# Designing a minibinder for a Caulobacteraceae protein

The target is a putative restriction endonuclease domain-containing protein from Caulobacteraceae.

Target sequence: MTADEFLVWSQQQAESWEFVSGHPVLRHAGSTDLMTGATERHDRIVTNLIADLHQKLRRGPCRVKTADQATAMPTGNIRRPDVTIDCGPPNPDSLSTSVPTVLFEVLSPSTRLIDLVKKTEEYKTLESLKHIVLMEADVVKVMMWTRNAEGWSLEAFETIEAVLPLTGIGVDLSPADAYDGVTLAP

Starting binder sequence: MHYKIPNAEKFMKLFLKFLEELEEKHGSVDSLSNEELRERFIDFMRTHFPDKDPEEQREEARALFRIFRR

Here is the predicted structure of the unmutated complex.
Amino acid sequence: MTADEFLVWSQQQAESWEFVSGHPVLRHAGSTDLMTGATERHDRIVTNLIADLHQKLRRGPCRVKTADQATAMPTGNIRRPDVTIDCGPPNPDSLSTSVPTVLFEVLSPSTRLIDLVKKTEEYKTLESLKHIVLMEADVVKVMMWTRNAEGWSLEAFETIEAVLPLTGIGVDLSPADAYDGVTLAP
Amino acid sequence: MHYKIPNAEKFMKLFLKFLEELEEKHGSVDSLSNEELRERFIDFMRTHFPDKDPEEQREEARALFRIFRR
């Protein structure tokens, strides 16, 4: 199966799929609870991100996209980050993002460290990508990769009062806004 | 807390190599405590960068594991 064949095939599926090493893989595979929906905590953070960034990016060249818009990787994989900022020209018929510039992943406690690091390194292969933002769902913790001339820097923000400068798209992200209304673990 | 590693790309490639090697030897690395994983990574870094100051390596490992602590 090719990546292009996968995009057409996945459009016809009820479930959300990624394409990994030439094979369709269920997004959040291995759990019926994961397939029937995200936790309220995860869902609320994604909703807050979309709402906040959509407002901030109005009238600019970038758009907020959900996981329903796939992102083709230089590796040959096709991924579906929780939120993608696409700074490319609109293409209403496209099944994939054009210029993925910022990616957001809301992590679960079950996310394996090696899988997180592997996926992050894969995301860095996207030449258009300026930021990778990883958010824990049960505590205030945001990890941000930023591309610069020398490679990638990594920052972690652990307070609700923090401000994350998404310099690659010219807006700020506030954990106060992203975690608004989220019940956190003690 | 705000925490920054300015040139993390090379460091993270080394970290991924470490995790892959450790998982091959031990199965799942997620069964190890953060402290055990950090100490093993310090030993791994000493193998790859034997001339670097050991205290600097320990501080870098602490920074990394604070960021990736779950």
């Amino acid at each position: 199966m090719t990546a292009d064949e996968f995009l057409v095939w996945s459009q016809q599926q009820a479930e959300s799929w990624e394409f990994v090493s030439g094979h369709p893989v269920l997004r959040h595979a291995g759990s019926t609870d994961l397939m029937t929906g995200a936790t309220e905590r995860h869902d609320r953070i994604v909703t807050n991100l979309i709402a906040d960034l959509h407002q901030k990016l109005r009238r600019g060249p970038c758009r907020v996209k959900t996981a329903d818009q796939a992102t083709a990787m230089p590796t040959g994989n096709i991924r579906r980050p929780d939120v993608t900022i696409d700074c490319g020209p609109p293409n209403p018929d496209s099944l994939s993002t054009s210029v993925p510039t910022v990616l957001f992943e809301v992590l679960s406690p079950s996310t394996r460290l090696i899988d997180l690091v592997k996926k992050t390194e894969e995301y860095k292969t996207l030449e258009s990508l300026k930021h990778i933002v990883l958010m824990e769902a049960d505590v205030v913790k945001v990890m941000m990769w930023t591309r610069n001339a020398e490679g990638w820097s990594l920052e972690a923000f652990e307070t609700i009062e923090a401000v994350l400068p998404l310099t690659g798209i010219g807006v700020d992200l506030s954990p106060a806004d992203a975690y608004d209304g989220v019940t956190l673990a003690p | 807390m705000h925490y920054k590693i300015p040139n993390a790309e090379k460091f993270m490639k080394l970290f991924l190599k470490f995790l892959e090697e450790l998982e091959e030897k031990h199965g799942s690395v997620d069964s190890l405590s953060n402290e055990e994983l950090r100490e093993r990574f310090i030993d791994f870094m000493r193998t790859h960068f034997p001339d670097k100051d050991p205290e600097e390596q320990r501080e870098e490992a602490r920074a990394l594991f604070r960021i990736f602590r779950r």

Every structure and binding change described here is a computational prediction rather than a measurement.

## The first helix, the strand and the tail

Problem: What happens to affinity for the target when Glu9Phe and Arg69Leu are introduced into the binder?

Solution: Predicted affinity holds about steady, so the starting design remains the parent sequence. In the binder's first helix, Phe9 lies against target Glu150, Gly151 and Trp152, where glutamate only grazes the last two. In its tail, Leu69 adds a nonpolar contact with target Leu113. Hydrogen bonds to the target backbone disappear elsewhere, which may offset these gains.

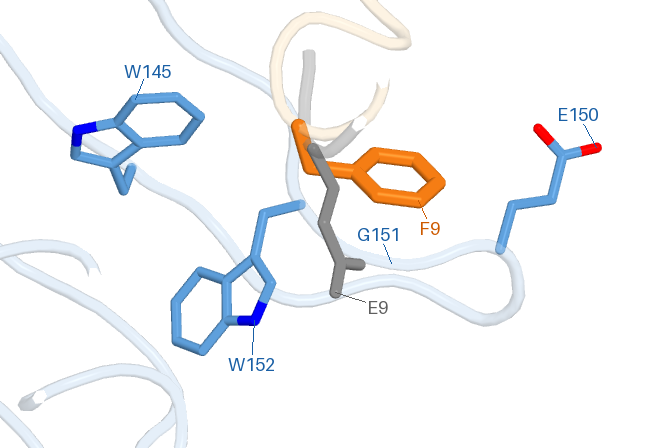
Glu9Phe near target Trp145, Glu150, Gly151 and Trp152, with the old side chain gray, the new one orange and target residues blue. These views use one predicted model apiece and draw its polar contacts as dashes; the description keeps to bonds found in a majority of the models.

Problem: How should the Met1Gly and Lys13Arg variant rank against the parent sequence?

Solution: Above it in predicted binding, and both changes carry forward. Binder Gly1 gives up methionine's side-chain contact with target Glu158 but keeps the backbone hydrogen bond, while binder Tyr3 gains a hydrogen bond to that same glutamate. Helix position 13 only brushes target Glu121 either way. The binder's strand may settle better, but neither change can take the credit alone.

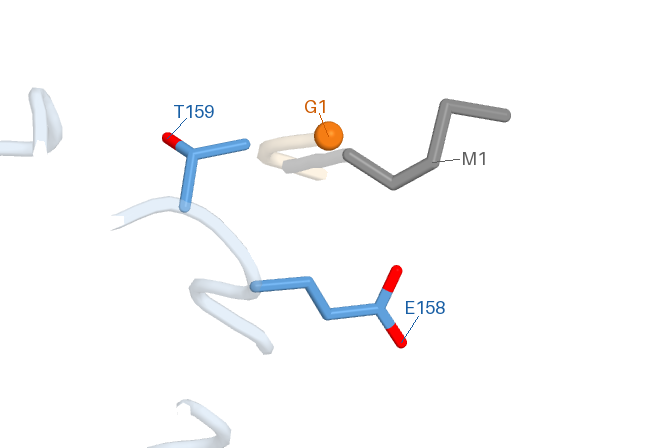
Met1Gly beside target Glu158 and Thr159.

Problem: What would you expect from Lys4Arg in the binder's strand?

Solution: Expect roughly unchanged binding, and the parent sequence stays. Arginine keeps lysine's contact with target Glu155 and adds a hydrogen bond to target Ser153. Both side chains are long and positive, so they plausibly do much the same job.

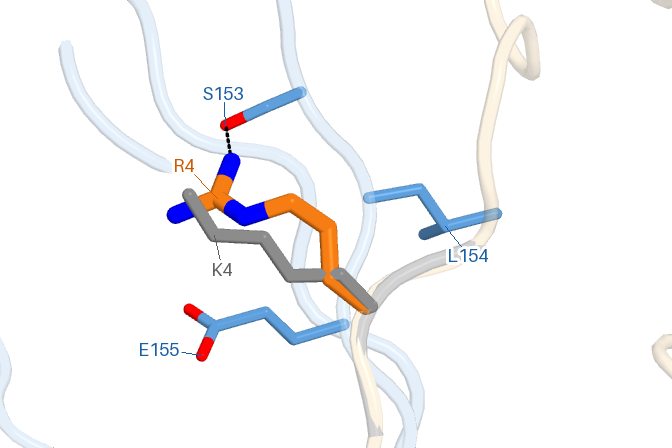
Lys4Arg with target Ser153, Leu154 and Glu155.

Problem: Do Ala8Phe and Phe15Leu, both in the first helix, weaken or strengthen the binder's grip?

Solution: They greatly weaken the predicted grip and are dropped. Binder position 8 still touches target Trp145 and Leu154, now with a much bulkier group. Binder Leu15 keeps target Val117 but loses the ring's contact with target Leu113. Crowding at one site, underfilling at the other, or both could be responsible.

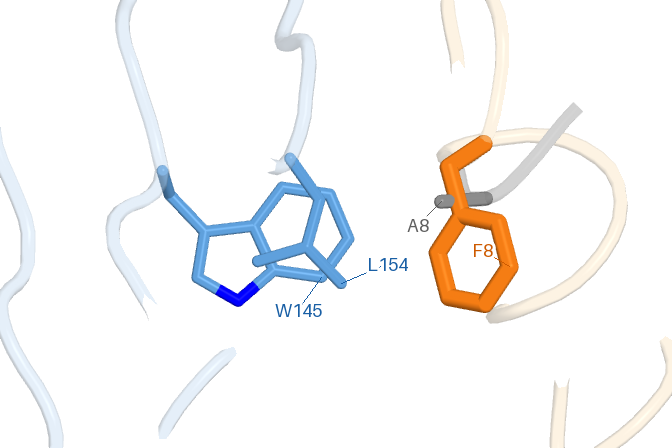
Ala8Phe next to target Trp145 and Leu154.

Problem: Does Lys4Tyr in the binder enhance binding?

Solution: No, predicted binding is about the same, and Lys4 stays. The ring rests against target Ser153 as well as Glu155, lysine's partner. With lysine, arginine and tyrosine all level, a positive charge seems unnecessary at this strand position.

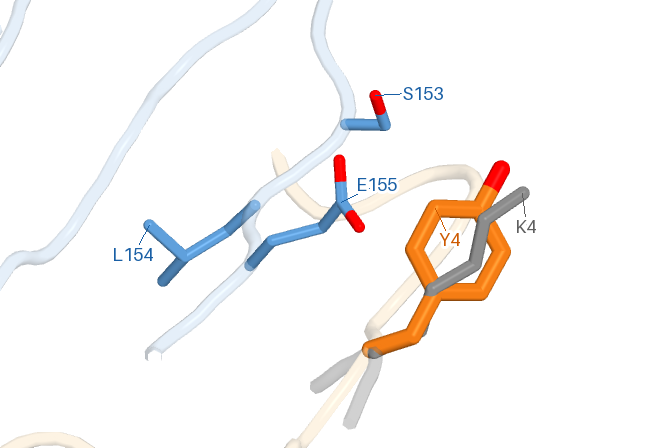
Lys4Tyr with target Ser153, Leu154 and Glu155.

## The two ends of the first helix

Problem: What happens to affinity when the binder takes Glu23Arg?

Solution: Computed affinity holds roughly steady, and the change is not kept. Binder Glu23 touches target Ile114 and forms a salt bridge with target Lys118, whereas arginine finds no lasting partner. Either that bridge is worth little, or new contacts elsewhere, such as binder Leu37 against target Ile114, compensate.

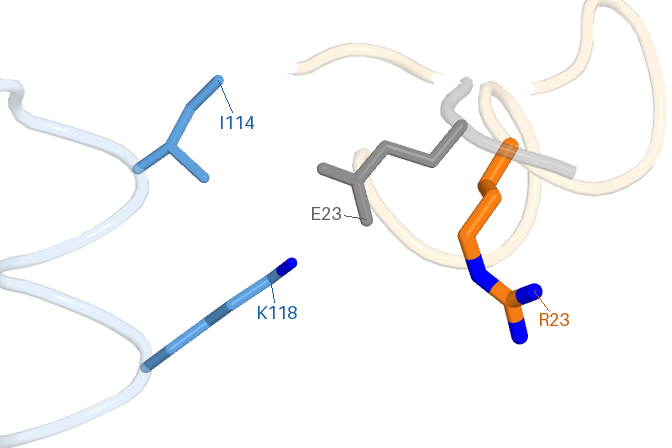
Glu23Arg near target Ile114 and Lys118.

Problem: Where does the Glu9Gly variant rank against the parent sequence?

Solution: Above it in predicted binding, so it becomes the parent sequence. Binder Glu9 touches target Gly151 and Trp152 and hydrogen bonds to the latter's backbone. After the change, binder Gly9 and Ala8 both make backbone-to-backbone hydrogen bonds with Trp152. Removing the side chain may let the start of the helix sit closer, which would also fit the lack of gain in the step with Phe9.

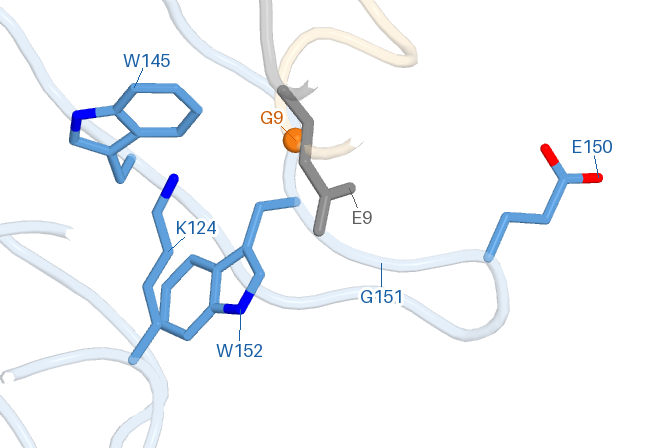
Glu9Gly among target Lys124, Trp145, Glu150, Gly151 and Trp152.

Problem: What would you expect from Asn7Glu, in the binder loop leading into this helix?

Solution: Expect about the same binding, with Asn7 retained. Asparagine only skims target Trp152, while glutamate puts a negative charge near target Glu150, and binder Ala8 loses its hydrogen bond to Trp152. Both effects look unfavorable, yet neither brings a clear predicted cost.

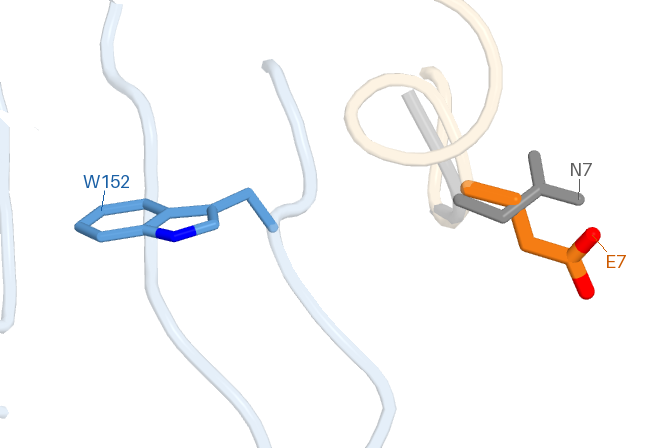
Asn7Glu near target Trp152.

## The strand, the third helix and the loop contacts

Problem: Do His2Tyr and Tyr3His weaken or strengthen the binder's hold?

Solution: They strengthen the modelled hold, and both carry forward. Binder Tyr2 does what histidine does, hydrogen bonding to target Glu155 and lying against it and Phe157. Binder His3 keeps the backbone bond to target Ala156, adds contact with that residue, and hydrogen bonds to target Glu158, which the parent's tyrosine only leans on. The smaller polar ring may suit this acidic neighbor, though the step does not separate the two changes.

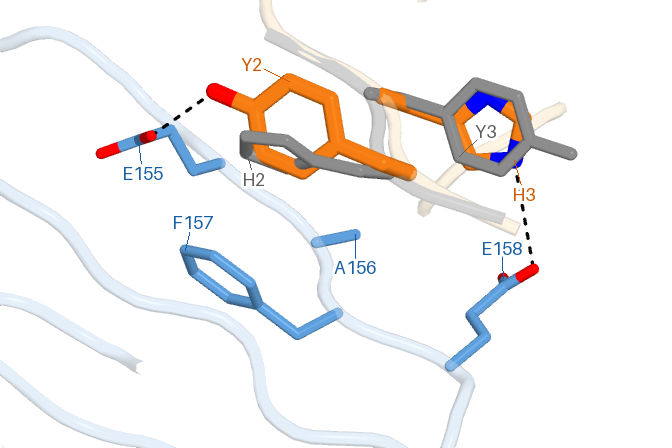
His2Tyr and Tyr3His along target Glu155, Ala156, Phe157 and Glu158.

Problem: Does Phe65Val, in the binder's third helix, enhance binding?

Solution: No, it reduces predicted binding, so Phe65 stays. Neither side chain has a consistent contact with the target, so direct contacts cannot explain the result. Valine is smaller and less suited to helices, and it may disturb the binder's own fold.

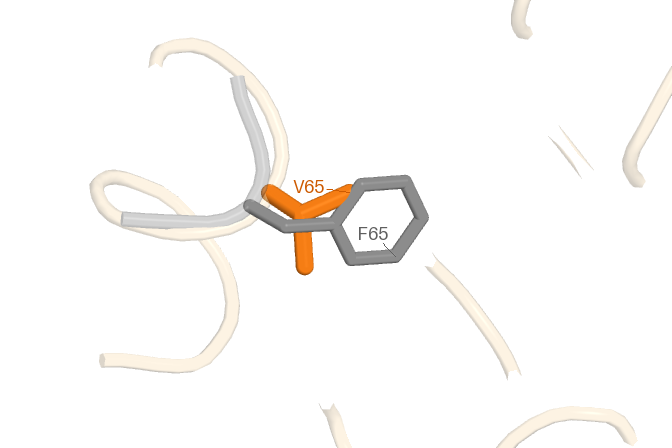
Phe65Val, with no target residue close enough to be drawn.

Problem: What happens to affinity when Gly9Ile and Asp30Ile enter the binder together?

Solution: Predicted affinity falls sharply, and both are discarded. The binder shifts on the target. Its Ile9 loses glycine's backbone bond to target Trp152, and its loop residue Ile30 trades aspartate's salt bridge with target Arg112 for a backbone hydrogen bond. A branched side chain may obstruct the close approach at position 9, but the lost charge could also contribute.

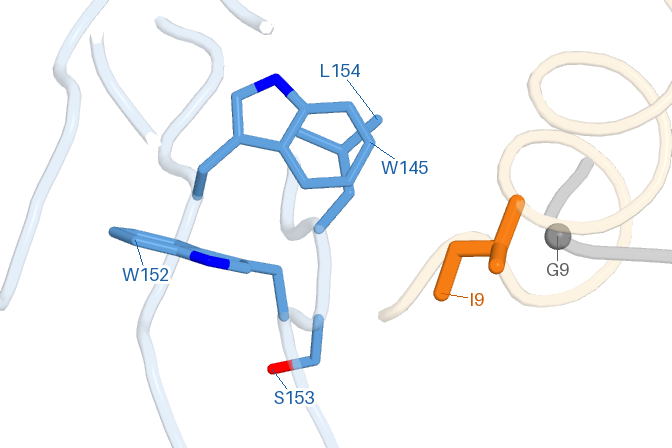
Gly9Ile near target Trp145, Trp152, Ser153 and Leu154, with the old binder laid onto the new pose.

Problem: How should the Val29Pro and Phe68Met variant rank against the parent sequence?

Solution: About level in computed binding, so neither change is kept. Binder loop position 29 has no lasting target contact as either residue. In the tail, Phe68 sits against target Leu113, Met143 and Leu154, which methionine touches only lightly. Staying hydrophobic may be enough here.

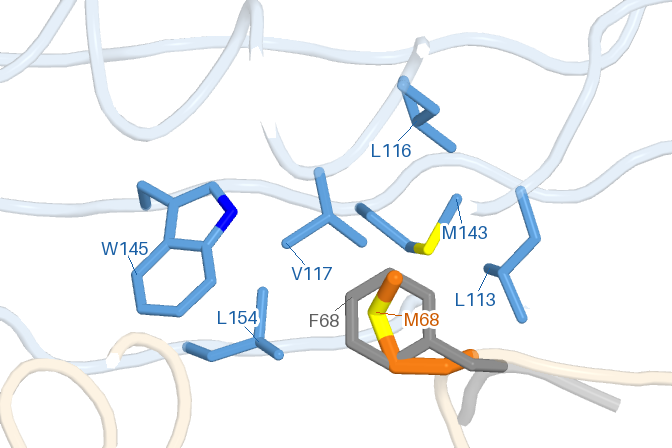
Phe68Met among target Leu113, Leu116, Val117, Met143, Trp145 and Leu154.

## The face against the target's helix

Problem: What would you expect from Leu19Trp and Glu20Asp in the binder's first helix?

Solution: Expect much weaker binding, and the parent sequence stands. Binder Leu19 contacts target Leu113, Ile114 and Val117, but tryptophan retains only Ile114. Binder Asp20 forms a salt bridge with target Lys118, which Glu20 simply rests against. The large ring probably fits this patch poorly, although its effect is not isolated.

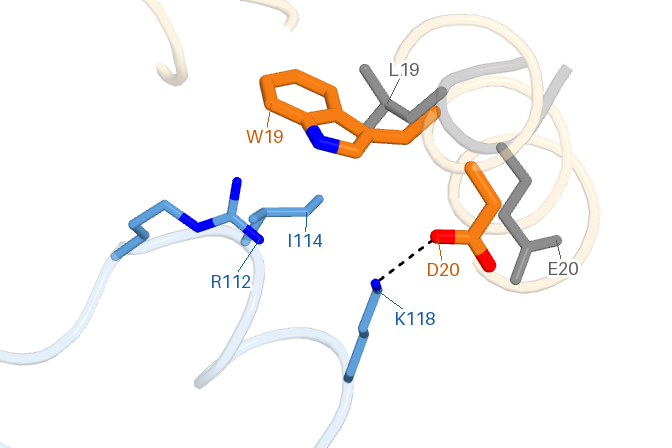
Leu19Trp and Glu20Asp near target Arg112, Ile114 and Lys118, with the old binder laid onto the new pose.

Problem: Does Phe15His weaken or strengthen the binder's grip?

Solution: It greatly weakens the predicted grip, so Phe15 stays. Phenylalanine nestles against target Leu113 and Val117, while histidine hardly reaches them. Because this change comes alone, the loss traces to position 15. A smaller, more polar ring is presumably a poor partner for those oily side chains.

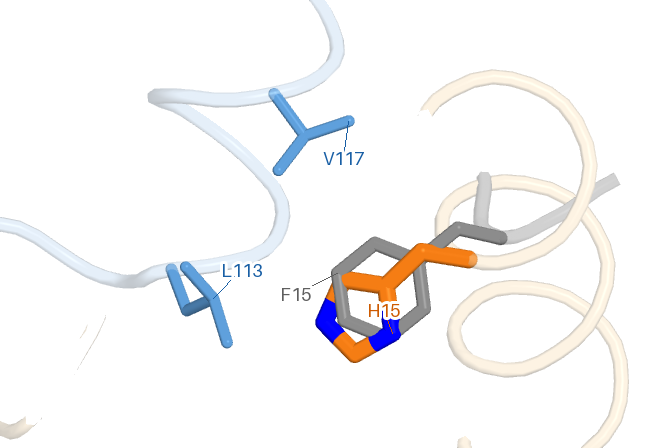
Phe15His beside target Leu113 and Val117.

Problem: Does the binder's Phe68Met change enhance binding on its own?

Solution: No, predicted binding is essentially unaltered, and Phe68 is retained. Methionine again makes only glancing contact with target Leu113, Met143 and Leu154, the ring's partners. Together with the earlier paired step, this suggests the position does not need an aromatic side chain.

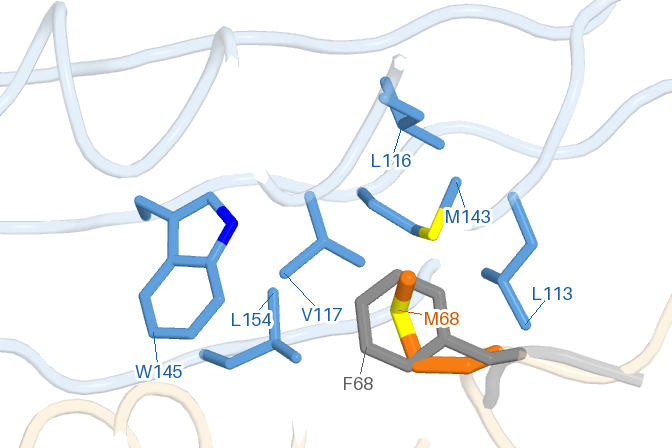
Phe68Met with target Leu113, Leu116, Val117, Met143, Trp145 and Leu154.

## The whole interface

The best design carries Met1Gly, His2Tyr, Tyr3His, Glu9Gly and Lys13Arg. It is predicted to bind far better than the start, and its interface is modelled with confidence.

Final binder sequence: GYHKIPNAGKFMRLFLKFLEELEEKHGSVDSLSNEELRERFIDFMRTHFPDKDPEEQREEARALFRIFRR

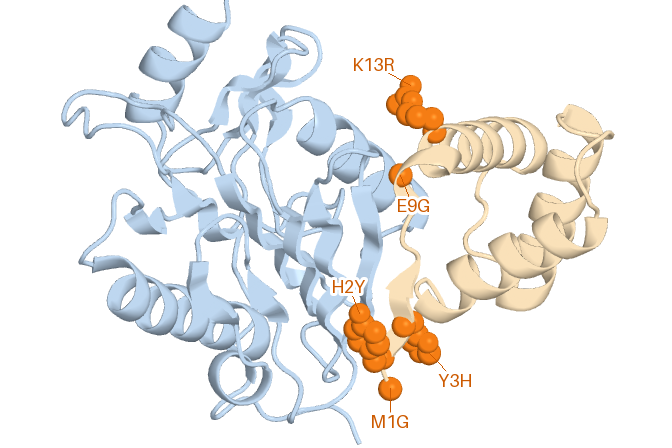
The final complex, with the target pale blue, the binder pale orange and side chains that differ from the start as orange spheres.

The predictions favor a binder whose first residues pair, backbone to backbone, with target Leu154, Ala156 and Glu158. Binder Gly1, Tyr2 and His3 suit this stretch, though each arrives in a paired step, and position 4 accepts lysine, arginine or tyrosine. Where the first helix meets target Trp145 and Trp152, small residues are favored: glycine at binder position 9 and, less certainly, alanine at 8.

The hydrophobic patch of target Leu113, Ile114 and Val117 appears to want closely fitted nonpolar partners. Binder Phe15 has the clearest support, with Met12, Leu16 and Leu19 alongside it. Binder Ile67 and Phe68 cover target Met143 and Leu154, and methionine also serves at 68. Peripheral charges, as at binder positions 7 and 23, seem more forgiving.

The predictions argue against histidine at binder position 15 and against shrinking Phe65 to valine, even though it lies off the interface. Added bulk at positions 8 and 19 and isoleucine at 9 also look risky, with the caution that each is seen only alongside another change.